The binder covers a patch of helix, strand and loop on its target, a ferrous iron transporter FeoA-like domain-containing protein from Pseudomonadota. All structures and outcomes here are computed, not measured, so real binding may differ.

Target sequence: MSEEAEIESDIGKIYRILSLRKCPLSQRVSLYTRGIIPGKEIRLRQISPLGDPLIVEINQQTFAINRDMWSCFDLEECRS

Starting binder, a nanobody: QVQLVESGGGVVQAGGSLRLSCAASGSTLPIYSMAWYRQAPGNVRRLVAAISSSTGRTNYEDSVRGRFTISRDNAENTVSLQMNSLKPEDTAIYYCNVVLILPDGPFYTPSWGQGTQVTVSS

Here is the predicted structure of the unmutated complex.
């Protein structure tokens, strides 16, 4: 089972960030300075043509992030 | 900030060829990928071809496979699109795209050219 298939099923869904503790410390600092923090809702909008970066949306702001960052977020799907 | 200079567009007969070029300059940030997108009137901008700067891996839209070839020159930060066997359906504005790696880790930023017109007459 490829990781691409799992992430593709996440497209369009809204998640709440529960924690960033699995992310490397230096990357957590970069996320925090951009307001990407526990409690925020994040949506995966699309996957770029080469499989990376991922295009995500937080508070109607769009970010292009490394694919490995999606895998290290502790997420809870928001049902609305 | 990065500057993208596109060239090579024009008018060509069906069955003909064109070569688009896009040079990226003025950036100290590493380039992750380079790509060409196109937009026909009344439509959204869509991928044509993309290439990884580090691995040379490519991705092509199905309608151009076998006819178009994307290539890169990392020494000059240039991406080219060789377009053969052109069809009227290929008529569009073609946009250069560069994805840069931001210095603080997980983030990328795209940059876009102004576009170059390709018109294929039957």
């Amino acid at each position: 089972m490829s990781e691409e298939a799992e992430i593709e099923s996440d497209i369009g869904k809204i998640y709440r960030i529960l924690s960033l503790r699995k992310c490397p410390l230096s990357q957590r600092v970069s996320l925090y300075t951009r307001g990407i923090i526990p409690g925020k809702e994040i949506r995966l909008r699309q996957i770029s043509p080469l499989g990376d970066p991922l295009i995500v949306e937080i508070n109607q702001q769009t970010f292009a992030i490394n694919r490995d960052m999606w895998s290290c977020f502790d997420l809870e799907e928001c049902r609305s | 900030q990065v500057q993208l200079v596109e060239s090579g567009g024009g008018v060509v007969q069906a069955g003909g060829s064109l070569r688009l070029s896009c040079a990226a300059s003025g950036s100290t940030l590493p380039i992750y990928s380079m790509a060409w997108y196109r937009q026909a009137p009344g439509n959204v901008r869509r991928l044509v071809a993309a290439i990884s700067s580090s691995t040379g891996r490519t991705n092509y839209e199905d309608s151009v496979r076998g006819r178009f070839t994307i290539s890169r020159d990392n020494a000059e930060n240039t991406v080219s699109l060789q377009m053969n066997s052109l069809k009227p359906e290929d008529t569009a504005i073609y946009y250069c795209n560069v994805v840069l790696i931001l210095p603080d880790g997980p983030f990328y930023t795209p940059s876009w050219g102004q576009g170059t017109q390709v018109t294929v007459s039957s």

Residues are numbered sequentially along each chain, not by an antibody scheme. Mutations are always in the binder, and each variant is compared with the parent sequence, the best design so far.

## Variant 1: I51E

Ile51, in CDR2, only grazes target Leu50. In the model, does I51E tighten or loosen the complex?

Result: It loosens the modelled complex, and no reliable pose emerges. So faint a contact hardly explains this; the charge may disturb the nanobody's own packing.

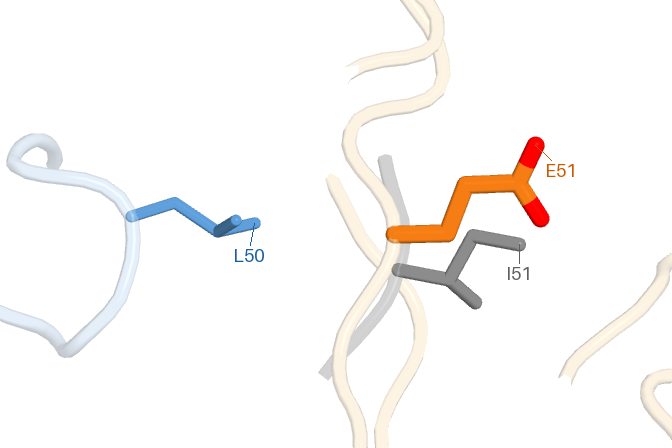
I51E near target Leu50, with the old side chain gray, the new one orange and target residues blue. Each close-up shows one of several predicted models, with close polar atoms joined by dashes; the text follows the consensus of the predictions, so the two can differ.

## Variant 2: F107R

Phe107, in CDR3, nestles among target Ser30, Leu31, Arg34, Ile36, Phe63 and Ile65. What is the expected affinity change for F107R?

Result: A predicted decrease, with the binder's placement uncertain. Arginine probably suits this largely hydrophobic pocket poorly, and target Arg34 may repel it.

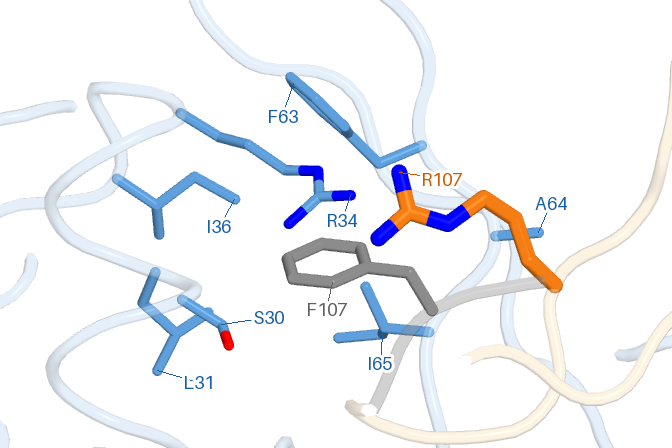
F107R, laid onto the parent's pose, among target Leu31, Arg34, Phe63 and Ile65.

## Variant 3: Y108F

Tyr108, in CDR3, hydrogen-bonds to target Asp52, rests against Pro53, Ala64, Ile65 and Asn66, and pairs backbones with Ala64. Does Y108F compromise predicted binding?

Result: No, predicted binding is intact, and the parent stays. Phe108 keeps the packing and backbone bond but loses the Asp52 bond, while binder Phe107 slips off target Phe63. The hydroxyl seems dispensable.

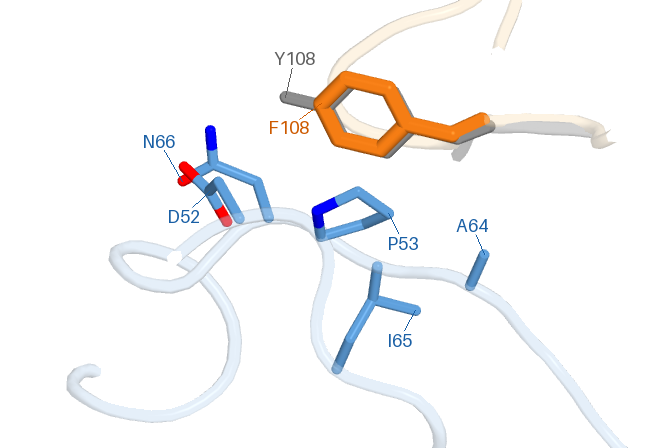
Y108F beside target Asp52, Pro53 and Ala64.

## Variant 4: A50G/Y108F

The same ring change joins a mutation of CDR2's Ala50, which lies against target Leu50. Does A50G/Y108F tighten or loosen the modelled complex?

Result: The modelled complex loosens and lacks a dependable pose. Since Y108F alone is neutral, suspicion falls on glycine, which removes a methyl contact and frees the backbone.

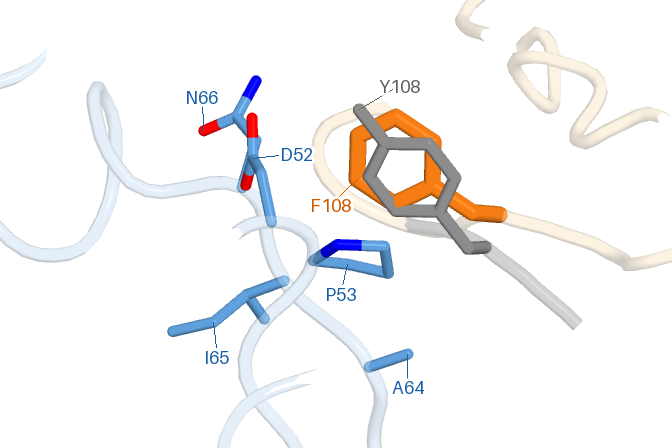
Y108F, from this pair, beside target Asp52, Pro53 and Ala64.

## Variant 5: Y32E

Tyr32, in CDR1, leans on target Asp52 and Pro53 and hydrogen-bonds to the Asp52 backbone. What affinity change is expected for Y32E?

Result: None to speak of is predicted, so the parent stays. Glu32 makes no lasting target contact, and binder Tyr108 loses its bond to target Asp52. The ring at 32 apparently contributes little.

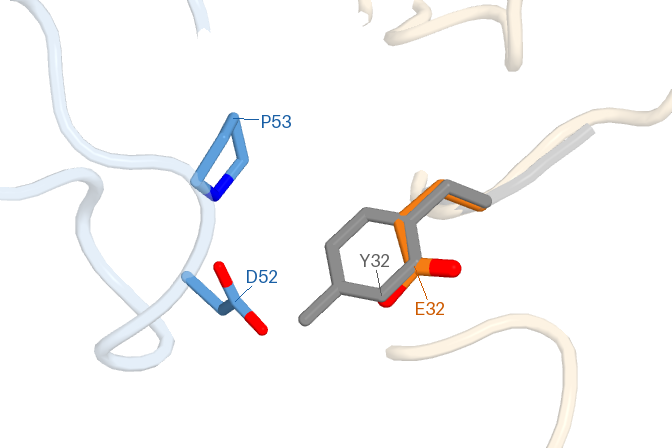
Y32E near target Asp52 and Pro53.

## Variant 6: D104G/Y108W

CDR3's Asp104 forms a salt bridge with target Arg34, touches Ser30 and bonds to it through its own backbone. Tyr108 lies along target Pro53 and Ala64 to Asn66. Does D104G/Y108W compromise predicted binding?

Result: Yes, predicted binding suffers, and the model cannot settle on a pose. Glycine may make the loop too flexible, or tryptophan may crowd its site; the pair cannot tell us which.

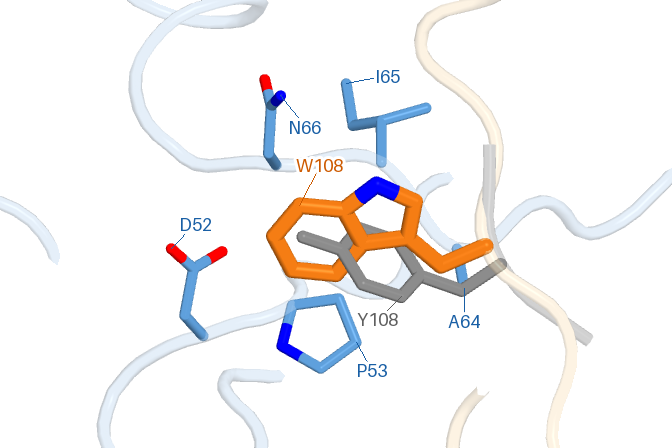
Y108W, from this pair, beside target Pro53, Ala64 and Asn66.

## Variant 7: F107E/Y108V

Phe107 occupies the pocket by target Leu31, and Tyr108 covers target Pro53. In the model, does F107E/Y108V tighten or loosen the complex?

Result: It greatly loosens the modelled complex, leaving no trustworthy pose. Burying a carboxylate is probably costly, and valine offers much less surface than a ring. Either could be responsible.

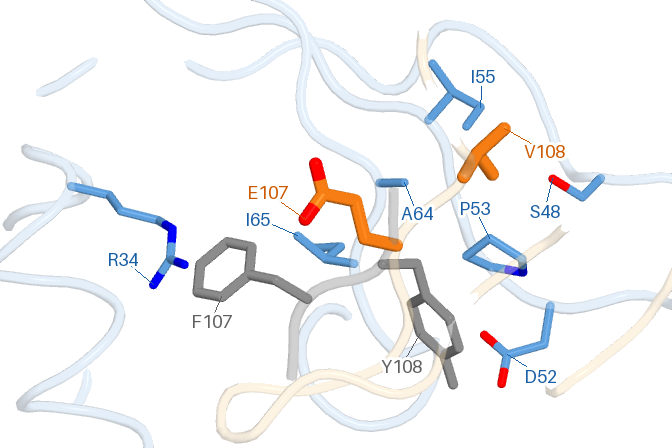
F107E/Y108V, laid onto the parent's pose, near target Arg34, Asp52, Pro53 and Ile65.

## Variant 8: Y32N/S52R

Tyr32 meets target Asp52 and Pro53, while the binder's Ser52, in CDR2, just brushes target Leu50. What is the expected affinity change for Y32N/S52R?

Result: A predicted increase, making this the parent sequence. Asn32 only skims its former partners, but Arg52 lies against target Leu50 and hydrogen-bonds to its backbone. Arginine's long chain and hydrogen-donating tip plausibly suit this exposed loop, though neither mutation is tested alone.

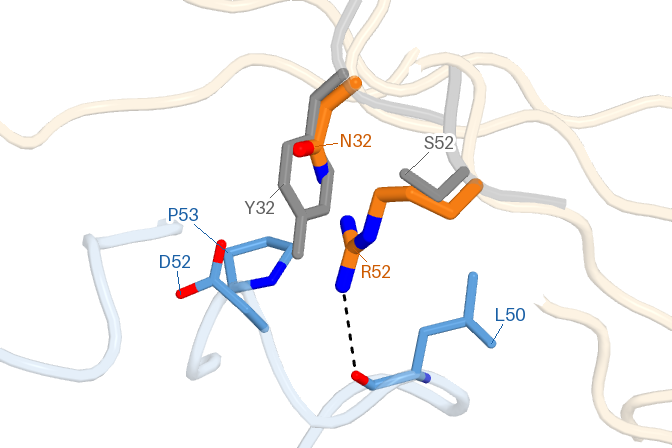
Y32N/S52R beside target Leu50, Asp52 and Pro53.

## Variant 9: P110Q

Pro110, in CDR3, has no consistent contact with the target. Does P110Q compromise predicted binding?

Result: No, predicted binding holds about level, and the parent is kept. Gln110 makes only glancing contact with target Ile55, suggesting a peripheral position.

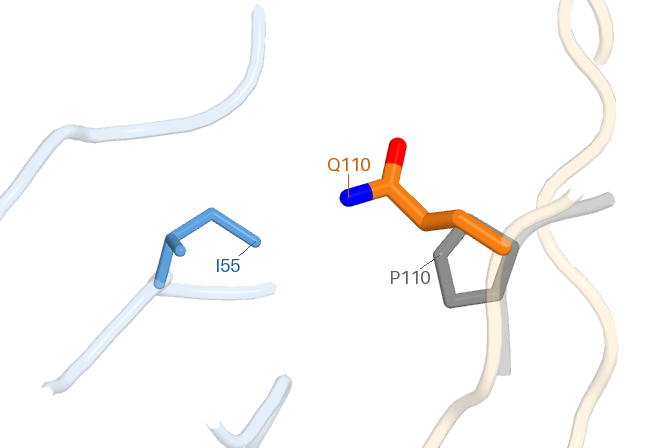
P110Q near target Ile55.

## Variant 10: R57S/F107M

CDR2's Arg57 rests on target Leu50 and bonds to its backbone, while Phe107 fills the hydrophobic pocket. Does R57S/F107M tighten or loosen the modelled complex?

Result: The modelled complex is far looser, its arrangement unresolved. Serine is probably too short to replace arginine, and methionine lacks the flat, rigid ring. Their effects cannot be separated.

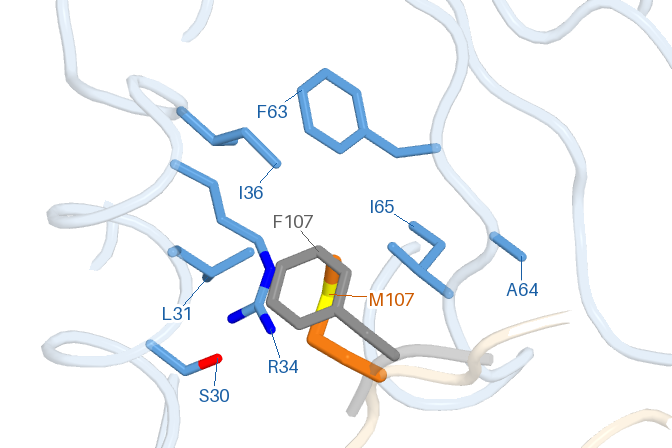
F107M, from this pair, among target Leu31, Ile36, Phe63 and Ile65.

## Variant 11: F107Y

This mutation adds a hydroxyl to the ring enclosed by target Leu31, Ile36, Phe63 and Ile65. What affinity change is expected for F107Y?

Result: A large predicted decrease, without a convincing pose. The hydroxyl may have to shed water without finding a good hydrogen-bond partner.

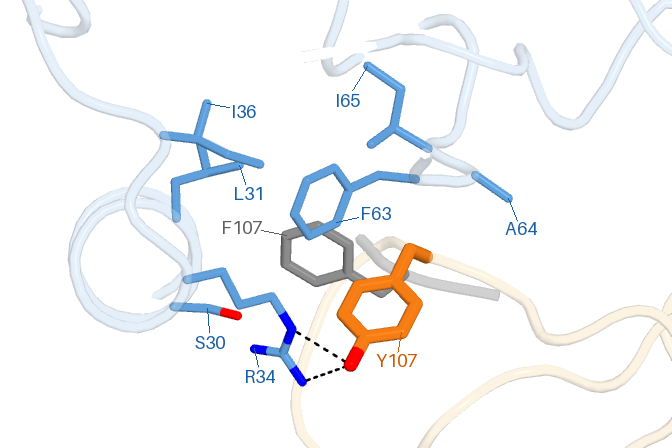
F107Y among target Leu31, Ile36, Phe63 and Ile65.

## Variant 12: V99T

Val99, in CDR3, sits against target Pro53. Does V99T compromise predicted binding?

Result: No, predicted binding is essentially unchanged, and the parent remains. Thr99 keeps the contact, probably because it shares valine's branched shape.

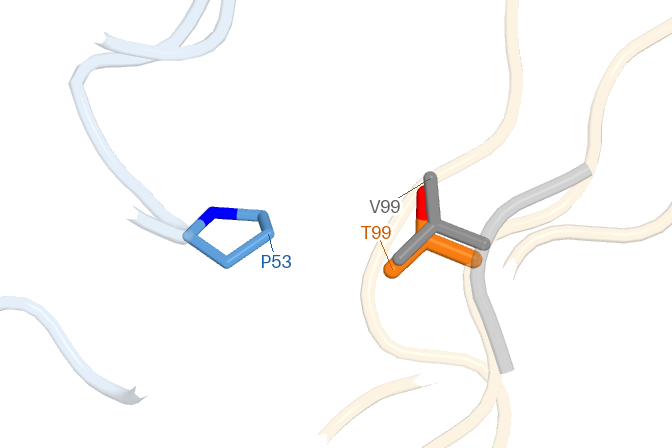
V99T against target Pro53.

## Variant 13: N59S/F107R

CDR2's Asn59 hydrogen-bonds to the backbone of target Pro49, and Phe107 sits in the pocket beside target Arg34. In the model, does N59S/F107R tighten or loosen the complex?

Result: It loosens the modelled complex severely, and the pose is indeterminate. F107R is already unfavorable alone in the earlier parent, so the shorter serine's share is unclear.

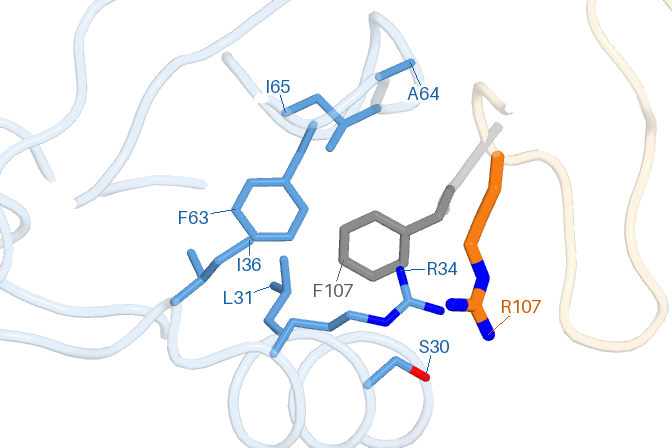
F107R, from this pair and laid onto the parent's pose, among target Leu31, Arg34 and Phe63.

## Variant 14: F107I

Here an aliphatic side chain replaces the ring that contacts target Leu31, Ile36, Phe63 and Ile65. What is the expected affinity change for F107I?

Result: A steep predicted decrease, with no well-defined placement. Hydrophobicity alone seems insufficient: the smaller, branched isoleucine probably cannot fill the pocket as the ring does.

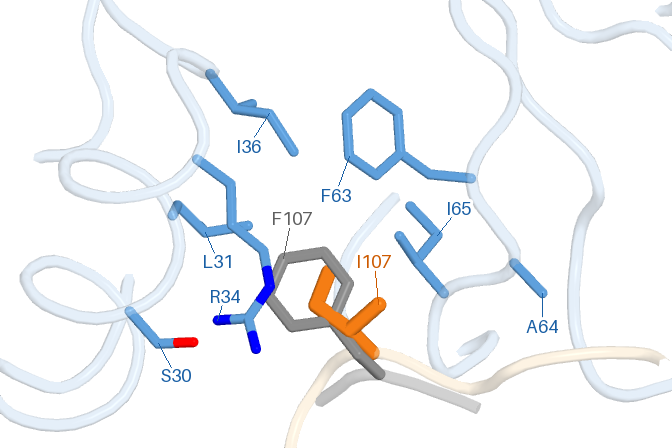
F107I among target Leu31, Ile36, Phe63 and Ile65.

## Variant 15: R52P/R57Y

The binder's Arg52 and Arg57 both press on target Leu50 and bond to its backbone. Does R52P/R57Y compromise predicted binding?

Result: Yes, predicted binding falls sharply, and no credible pose remains. Proline cannot donate a hydrogen bond and may distort CDR2, while tyrosine may not reproduce arginine's fit. Neither is isolated.

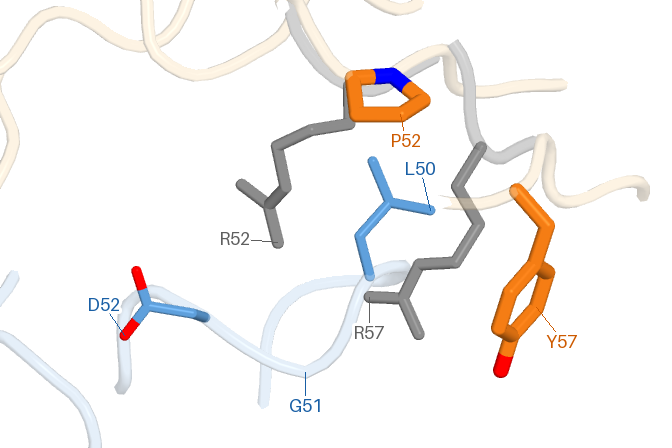
R52P/R57Y, laid onto the parent's pose, near target Leu50, Gly51 and Asp52.

## Variant 16: P106V

Pro106, in CDR3, touches target Gln27 and Met69 and shares a backbone hydrogen bond with Asn66. Does P106V tighten or loosen the modelled complex?

Result: It tightens the modelled complex and becomes the parent sequence. Val106 keeps those contacts and also reaches target Leu31. Binder Gly105 gains a backbone bond to target Asn66 as Tyr108 loses its bond there, and binder Asn32 bonds to the target's Asp52 backbone. Binder Asp104 now bonds to target Ser30 through its side chain instead of its backbone, and gives up the Arg34 salt bridge. Valine probably covers more hydrophobic surface while letting the loop resettle.

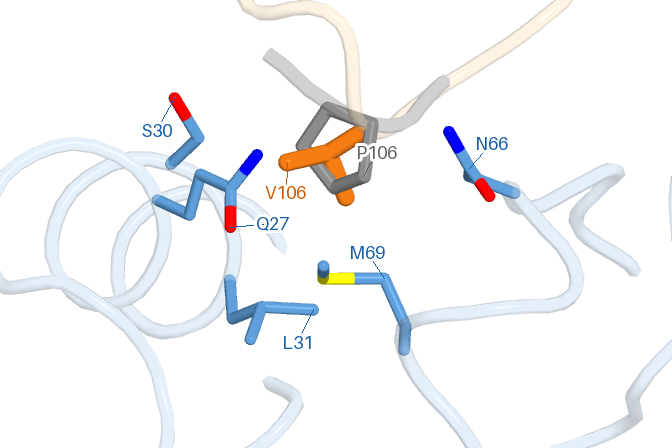
P106V among target Gln27, Leu31, Asn66 and Met69.

## Variant 17: R57V/F107Y

Arg57 holds target Leu50 by packing and a backbone bond, and Phe107 occupies its pocket, now beside binder Val106. What affinity change is expected for R57V/F107Y?

Result: A predicted decrease. Tyr107 keeps the pocket contacts, and Val106 adds one with target Ser30, but Val57 loses the bond and scarcely reaches target Leu50. So tyrosine can fit, though its hydroxyl may still be costly; both mutations could contribute.

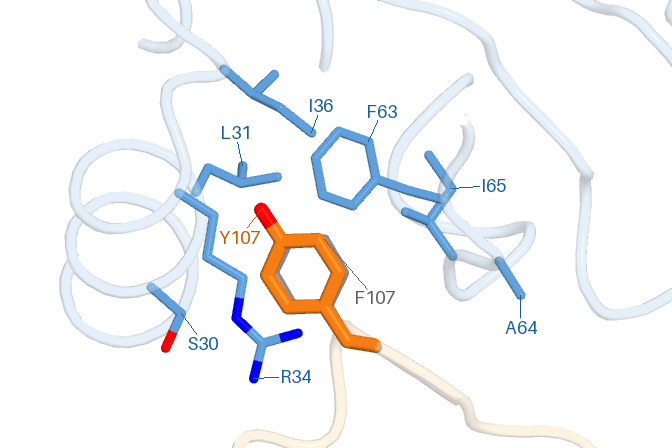
F107Y, from this pair, among target Ser30, Leu31, Phe63 and Ile65.

## The resulting design

The best design carries Y32N/S52R/P106V. Its predicted binding is far better than the starting nanobody's, with moderate confidence in the interface.

Final sequence: QVQLVESGGGVVQAGGSLRLSCAASGSTLPINSMAWYRQAPGNVRRLVAAIRSSTGRTNYEDSVRGRFTISRDNAENTVSLQMNSLKPEDTAIYYCNVVLILPDGVFYTPSWGQGTQVTVSS

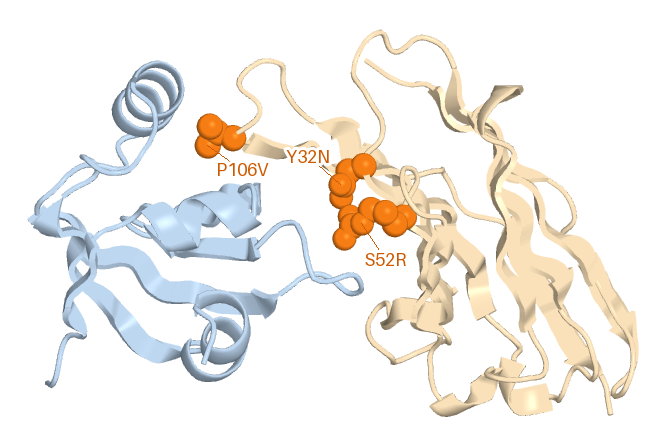
The final complex, with the target pale blue, the binder pale orange and the side chains changed from the start as orange spheres.

## What this target wants

In CDR3, the predictions favor phenylalanine at 107, in the pocket lined by target Leu31, Ile36, Phe63 and Ile65. Valine beats proline at 106, extending that hydrophobic contact. At 108 they favor tyrosine or phenylalanine over target Pro53, with its backbone paired to Ala64.

In CDR2, they favor Ala50, Arg52 and Arg57 around target Leu50, the arginines supplying both packing and bonds to its backbone. Binder Asn59 and framework Leu47 meet target Pro49, though their individual importance is untested. Binder positions 32, 99 and 110 tolerate the polar residues tried, and Asp104's salt bridge appears expendable.

The predictions argue against charged, hydroxyl-bearing or aliphatic replacements at 107, glutamate at 51 and, probably, glycine at 50. Every variant replacing Arg57 or Asp104 also fares worse in the model, but always alongside another mutation, so those warnings are less certain.